Side-chain changes in a nanobody directed at a clostridial head-tail adaptor protein

The site on this head-tail adaptor protein from Clostridia posed a problem of mixed chemistry. It consisted mostly of β-strands, on which aromatic rings and small polar side chains lay among arginines and an aspartate. A binder had to cover the nonpolar patches while still providing for the charges and backbone groups it shielded from water. All structures and binding outcomes described here were predicted by computer, not measured.

Target sequence: MDISALNSRITIQKSNSVCDEVGNYTLRWEDYFSCYATISNASGGEDEKGDVAENESLSFTVRYCKKAVGVNSTEYRISFNNKTYNIKYVDLMGFKKKSIKFKAELVV

Starting nanobody (VHH) sequence: QVQLVESGGGLVQVGGSLRLSCVVSGSKFDIALIGWYRQAPGKRREMVADIAADDYTEYAGSVKGRFTISRDNAKKTSYLQMNNVKPEDTGVYYCRLFLQKDYWGQGTQVTVSS

Co-folded model of the target and the binder:
Amino acid sequence: MDISALNSRITIQKSNSVCDEVGNYTLRWEDYFSCYATISNASGGEDEKGDVAENESLSFTVRYCKKAVGVNSTEYRISFNNKTYNIKYVDLMGFKKKSIKFKAELVV
Amino acid sequence: QVQLVESGGGLVQVGGSLRLSCVVSGSKFDIALIGWYRQAPGKRREMVADIAADDYTEYAGSVKGRFTISRDNAKKTSYLQMNNVKPEDTGVYYCRLFLQKDYWGQGTQVTVSS
């Protein structure tokens, strides 16, 4: 990945399951780490023209590193520009170990 | 809550060296992106150097080979070592911490005299 193309900053958060005061398990989100990302529009699930998703689906491409390799779609999410995105797909970009792409959807 | 305090600025002769420090409180320093920016009079604030949580560094082309960014997680401090300074390096230097959003220090003045 060309480092000059990494022009946005994101924070990846990790969930932990905690027991609340009434005995129910709830998710607690903690900051995992911040990194640079290239952000692009991701194809929407229902409309490939992107009409339905006013950029509510984004792809975040980050530099390959130990912390980023551990990110999965079930325990992690992305904070960007005061908005939260659920990770739906993780693309390790083959075995090249240069970058990782997260396809994510805005949490409303 | 989150506070960044820069220090180490001052007057330095062309070709000299200066070390800036940025002490951070109220944040999880070790997982944040840390950066140094500068602003000369009449110009935009520009990136000088960044250091990621895994110690990966990035530098502006104008300072590569002369400046070194580092971090000390135990002291919650970032350093900018400025070597072989030039008149173009004159300006106010700001520390930035990014974790979900940006936090900025007040800045420290660096003046390079001929």

Residues were numbered sequentially along each chain, not by an antibody convention. In the starting model, the binder's CDR1 lay along the target strand running from D31 to Y36, and CDR2 reached the target's I3, Y36 and R63. CDR3 covered the target's R9, I10 and T11, as well as D31 and S34. Each variant carried a single change to the binder and was compared with the reference, meaning the best design up to that point.

Y56W, in CDR2, was strongly disfavored by the calculation. The tyrosine had rested against the target's I3 and R63, whereas tryptophan kept only the contact with R63. The larger ring may have been unable to fit against both, although one lost contact was a thin explanation for so large an effect. Y56 was retained.

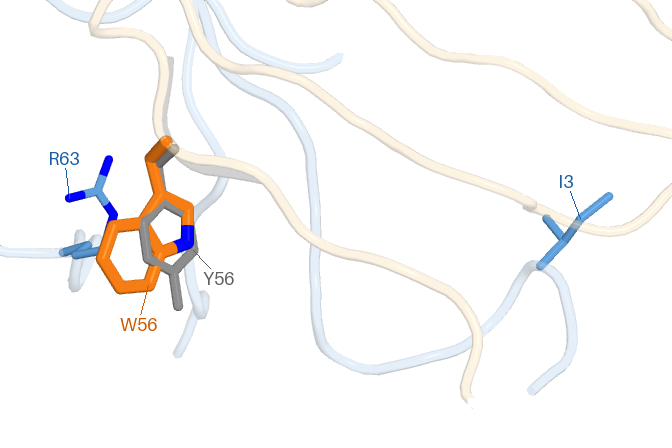
Y56W beside target I3 and R63, with the old side chain in gray, the new one in orange and target residues in blue. These views use one predicted model apiece and draw its polar contacts as dashes; the text counts only contacts that most of the models share.

F98M, in CDR3, was predicted to destabilize the complex severely. The phenylalanine had packed against the target's R9, I10 and S34, and its backbone had formed a hydrogen bond with S34. The methionine variant yielded no reliable binding arrangement, so its contacts could not be assigned. A flexible chain was plausibly a poor substitute for a flat, rigid ring spanning two target strands.

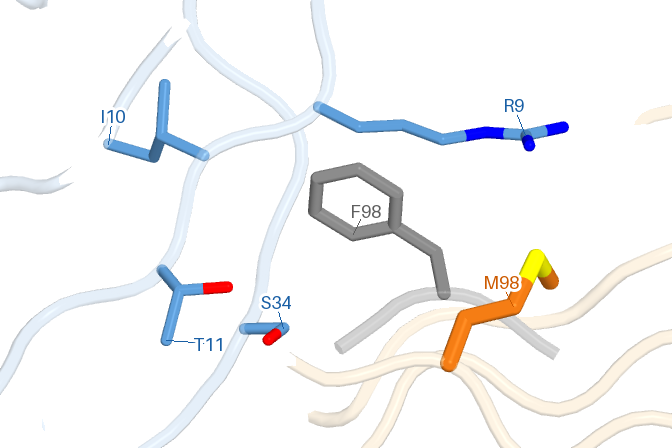
F98M, shown with target R9, I10, T11 and S34.

With E58K, in CDR2, predicted affinity rose. The glutamate had only leaned on the target's I3. Lysine instead formed hydrogen bonds to the backbone of L6 and to N7, and lay against Y36 of the target. Its ammonium group can donate hydrogen bonds to carbonyl oxygens, which a carboxylate cannot, and its methylene chain can rest on an aromatic ring. Either property may have contributed. This variant became the reference, and K58 was present in all subsequent designs.

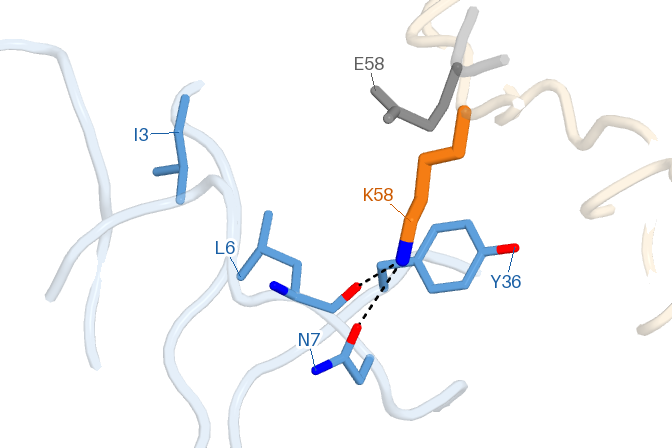
E58K, shown with target I3, L6, N7 and Y36.

D50I, also in CDR2, was predicted to be very damaging. The aspartate had both hydrogen-bonded to the target's Y36 and packed against it, but with isoleucine the model could not place the nanobody with confidence. The change removed a polar partner for the tyrosine and added a bulkier, branched group, and this variant alone could not separate the two effects.

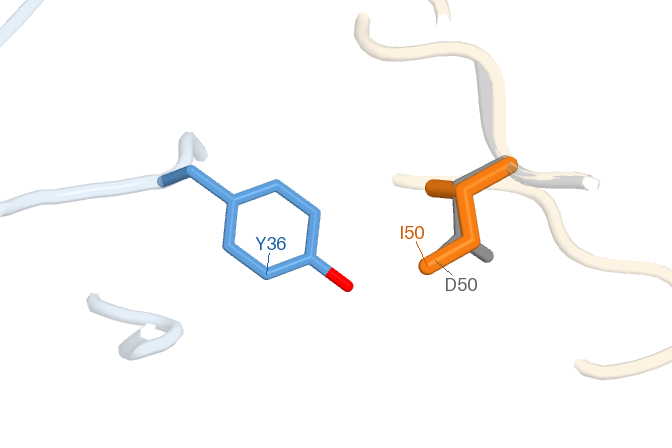
D50I, shown with target Y36.

Predicted affinity fell with F98I. Isoleucine still touched the target's R9 and made a backbone hydrogen bond to S34, but the ring's packing on I10 and S34 was gone. Elsewhere, binder D50 gained a salt bridge with R9 and binder L99 a backbone hydrogen bond with T11, while binder Q100 lost hold of the target's D31. Hydrophobicity alone therefore seemed insufficient at position 98, where the breadth of the ring appeared to matter.

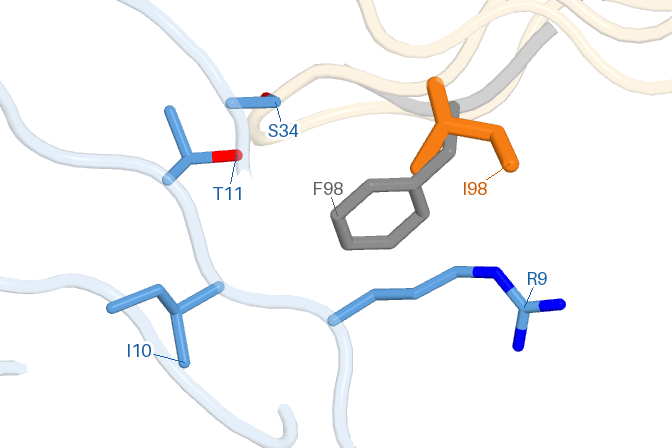
F98I, shown with target R9, I10, T11 and S34.

The calculation heavily disfavored K58I. Isoleucine preserved the packing on the target's Y36 but could not replace the hydrogen bonds to L6 and N7, and the nanobody shifted on the target. Together with the earlier glutamate, this suggested that the position was best served by a long side chain with a positive, hydrogen-donating tip. The lysine stayed.

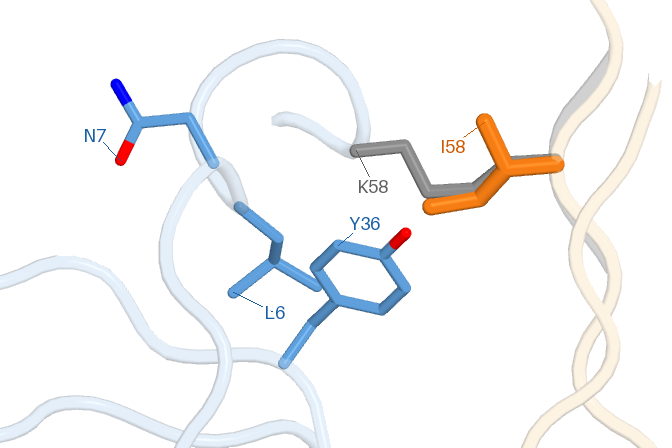
K58I, shown with target L6, N7 and Y36.

F98M, tested this time in the design carrying K58, was again predicted to destabilize the complex, though by a smaller margin than before. Methionine touched the target's R9 and made a backbone hydrogen bond to S34, without packing on I10 or S34. Binder L99 gained backbone hydrogen bonds with R9 and T11, and binder Y56 reached L6, but binder Q100 lost its packing on T11 and its contacts with D31. As with isoleucine, additional bonds nearby did not appear to compensate for the missing ring.

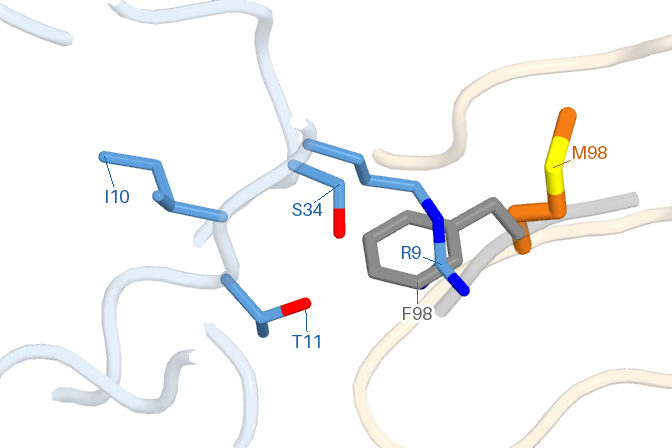
F98M in the design carrying K58, shown with target R9, I10, T11 and S34.

A32T, in CDR1, caused a large drop in predicted affinity. Both alanine and threonine only grazed the target's S34, so the direct contacts did not explain the result. Binder D50 gained the salt bridge with R9, and binder Q100 lost its packing on T11 and its contacts with D31. A β-branched residue might have disturbed the loop between binder I31 and L33, both of which lay on the target, but this remained conjecture.

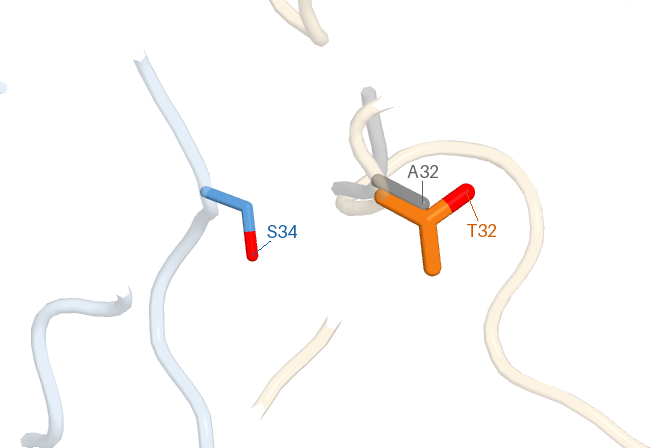
A32T, shown with target S34.

L33R, at the next CDR1 position, was predicted to be highly damaging. The leucine had nestled among the target's R9, S34, C35 and Y36, and no dependable model of the complex emerged once it was replaced. Arginine would have brought a long, positively charged side chain into close quarters with R9, so both crowding and repulsion were likely causes.

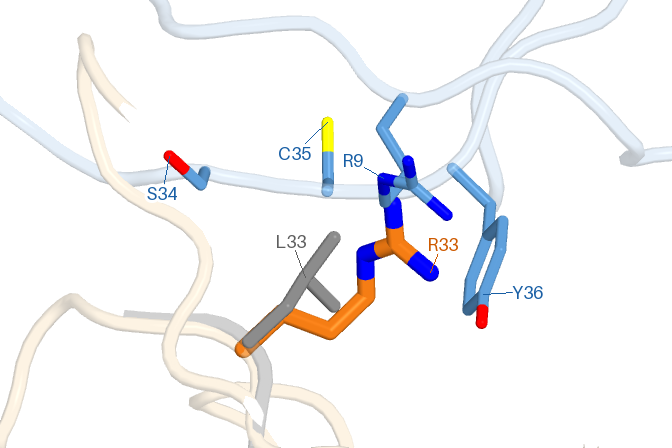
L33R, laid onto the pose of the earlier design and shown with target R9, S34, C35 and Y36.

L33A was also strongly disfavored by the calculation, and it too left the binding arrangement uncertain. A methyl group introduces neither charge nor bulk, but it could hardly have covered the surface that leucine had occupied between the target's R9 and Y36. The result suggested that this space needed to be filled.

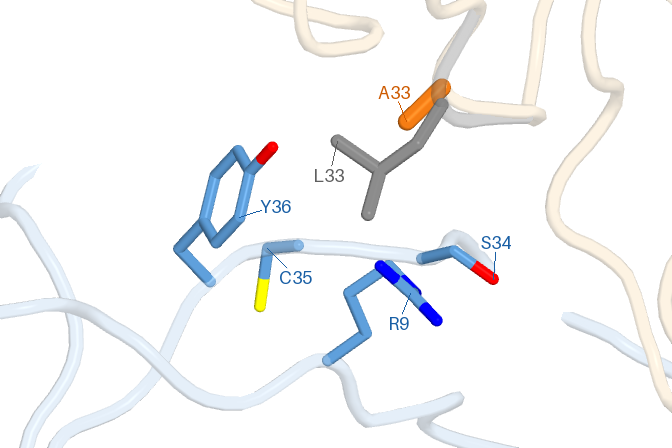
L33A, laid onto the pose of the earlier design and shown with target R9, S34, C35 and Y36.

R96K, in CDR3, left predicted affinity essentially unchanged. The arginine had packed on the target's R9 despite their like charges; lysine gave up the packing but kept a positive charge nearby. Binder Y37 and D50 gained a hydrogen bond and a salt bridge, respectively, with R9, and binder Y56 reached L6. Binder Q100 lost its packing on T11 and its contacts with D31, which showed that these losses could occur without a net penalty and cautioned against blaming them for earlier declines. The reference kept R96.

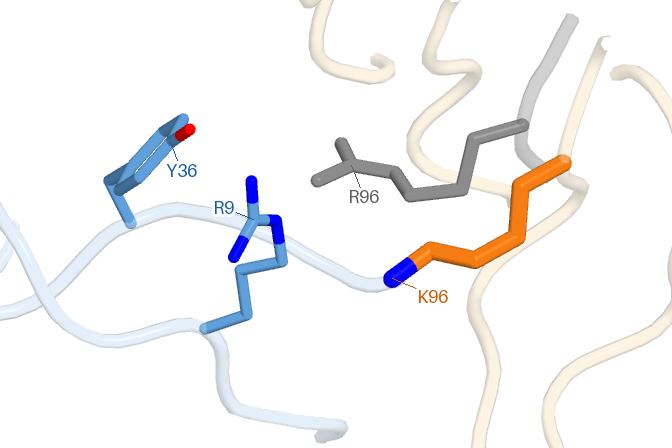
R96K, shown with target R9 and Y36.

For L33W, predicted affinity fell steeply. The model found no convincing placement of the nanobody, leaving nothing to compare with leucine's contacts on the target's R9, S34, C35 and Y36. Tryptophan is largely nonpolar, but its rigid double ring was probably too big for the space. Taken with alanine, it pointed to a narrow range of acceptable sizes.

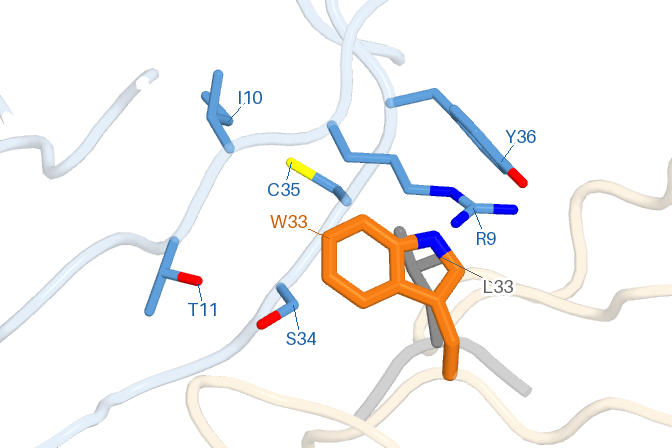
L33W, shown with target R9, I10, T11, S34, C35 and Y36.

F98T was predicted to destabilize the complex greatly. Threonine touched the target's R9, hydrogen-bonded to it and made a backbone hydrogen bond to S34, yet did not pack on I10 or S34. The bonds from binder D50 to R9 and from binder L99 to T11 appeared, while L99 lost the target's D31 and binder Q100 lost its backbone bond and packing with T11. A small polar residue apparently could not stand in for the aromatic surface, even with a new hydrogen bond.

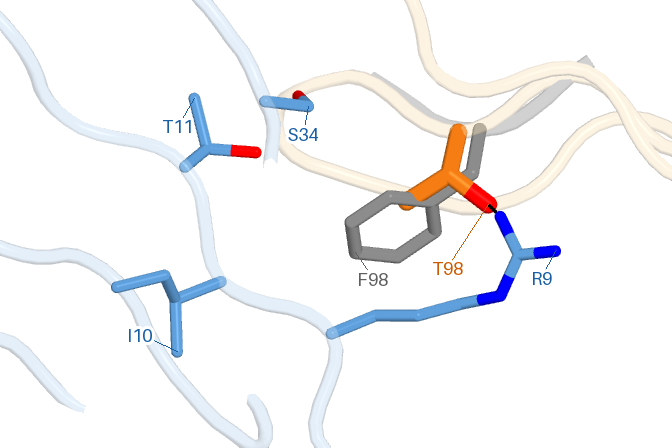
F98T, shown with target R9, I10, T11 and S34.

L33V was predicted to be tolerated, with no clear gain or loss. Valine maintained the packing on the target's R9, S34 and C35 but fell short of Y36. A branched aliphatic group one carbon smaller than leucine thus seemed to fill enough of the space. The change was not carried forward.

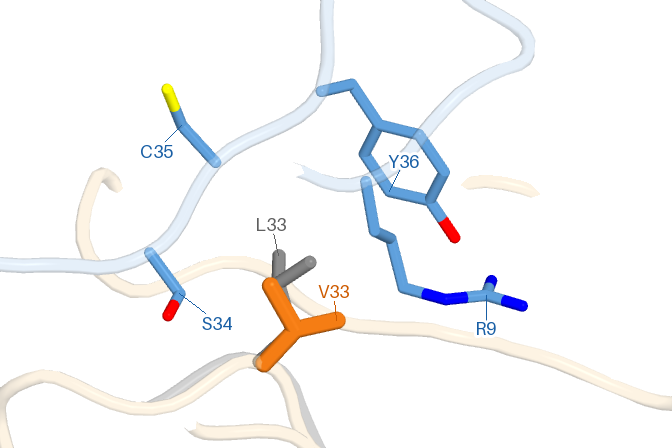
L33V, shown with target R9, S34, C35 and Y36.

The calculation was indifferent to F98Y. Tyrosine reproduced the packing on the target's R9, I10 and S34, and added hydrogen bonds to the backbone of R9 and, through its own backbone, to S34. These brought no evident benefit, perhaps because they only replaced bonds to water. That tyrosine held up where methionine, isoleucine and threonine had not supported a preference for an aromatic ring. F98 remained in place.

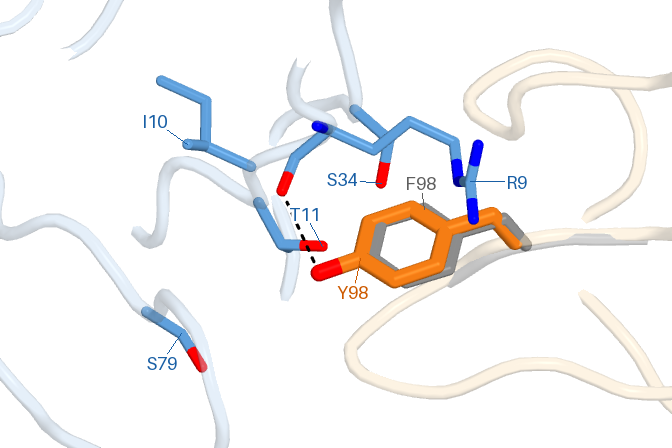
F98Y, shown with target R9, I10, T11, S34 and S79.

D50G had no appreciable effect on predicted affinity. Glycine lost the hydrogen bond to the target's Y36 and made only marginal contact with that residue. Binder Y56 gained contact with L6, and binder Q100 let go of D31. Since the aspartate side chain proved dispensable in the model, the earlier penalty for isoleucine more likely reflected its bulk or nonpolar character than the missing hydrogen bond. The reference retained D50.

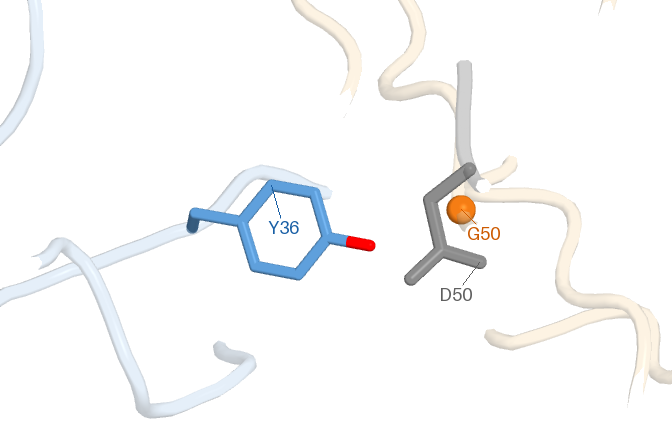
D50G, shown with target Y36.

L33I was predicted to be advantageous. Isoleucine packed on the same target residues as leucine, namely R9, S34, C35 and Y36, and binder D50 gained the salt bridge with R9. That bridge had also appeared in disfavored variants, so it was not sufficient to explain the gain. Isoleucine may have fitted better by combining the β-branching of valine with the volume of leucine, although the contacts did not establish this. The change was adopted.

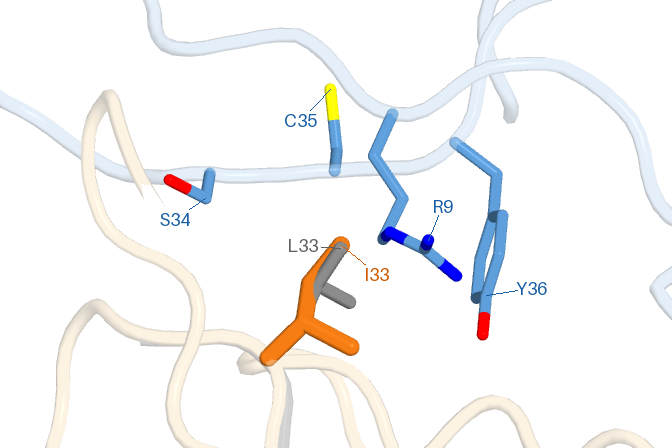
L33I, shown with target R9, S34, C35 and Y36.

The best design overall therefore carried E58K and L33I, and its predicted affinity was far above that of the starting nanobody. Its interface was modelled with confidence. In that model, binder K58 still lay on the target's Y36, but its hydrogen bonds to L6 and N7 were absent, so their importance remained uncertain.

Final nanobody sequence: QVQLVESGGGLVQVGGSLRLSCVVSGSKFDIAIIGWYRQAPGKRREMVADIAADDYTKYAGSVKGRFTISRDNAKKTSYLQMNNVKPEDTGVYYCRLFLQKDYWGQGTQVTVSS

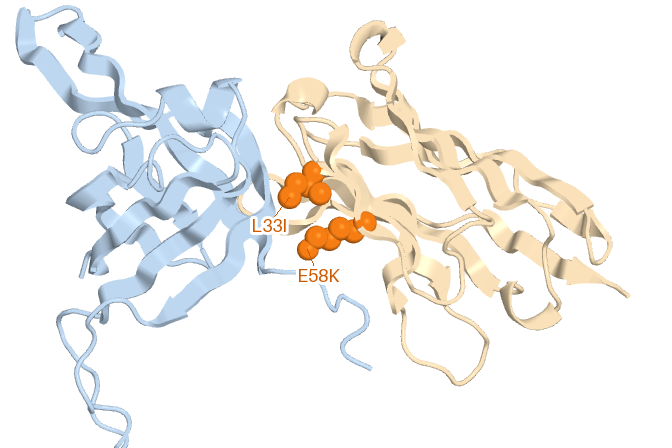
The final complex, with the target in pale blue, the binder in pale orange and side chains that differ from the start as orange spheres.

Taken together, the predictions favored a binder that packed closely on the target's R9, I10 and S34 through Y36. Binder position 33 called for a medium-sized, branched aliphatic residue, with isoleucine preferred and leucine or valine acceptable. Position 98 called for an aromatic ring, either phenylalanine or tyrosine, and position 58 did best with lysine. Position 50 accepted aspartate or glycine, and position 96 arginine or lysine. Around these, the final model had binder I31 on the target's D31, Y32 and F33, a salt bridge from binder D54 to R63, and hydrogen bonds from binder Q100 to T11, Q13 and D31, though none of these binder residues was varied. The predictions argued against a tiny, charged or oversized residue at 33, loss of the ring at 98, isoleucine at 50 or 58, and enlargement of A32 to threonine or Y56 to tryptophan.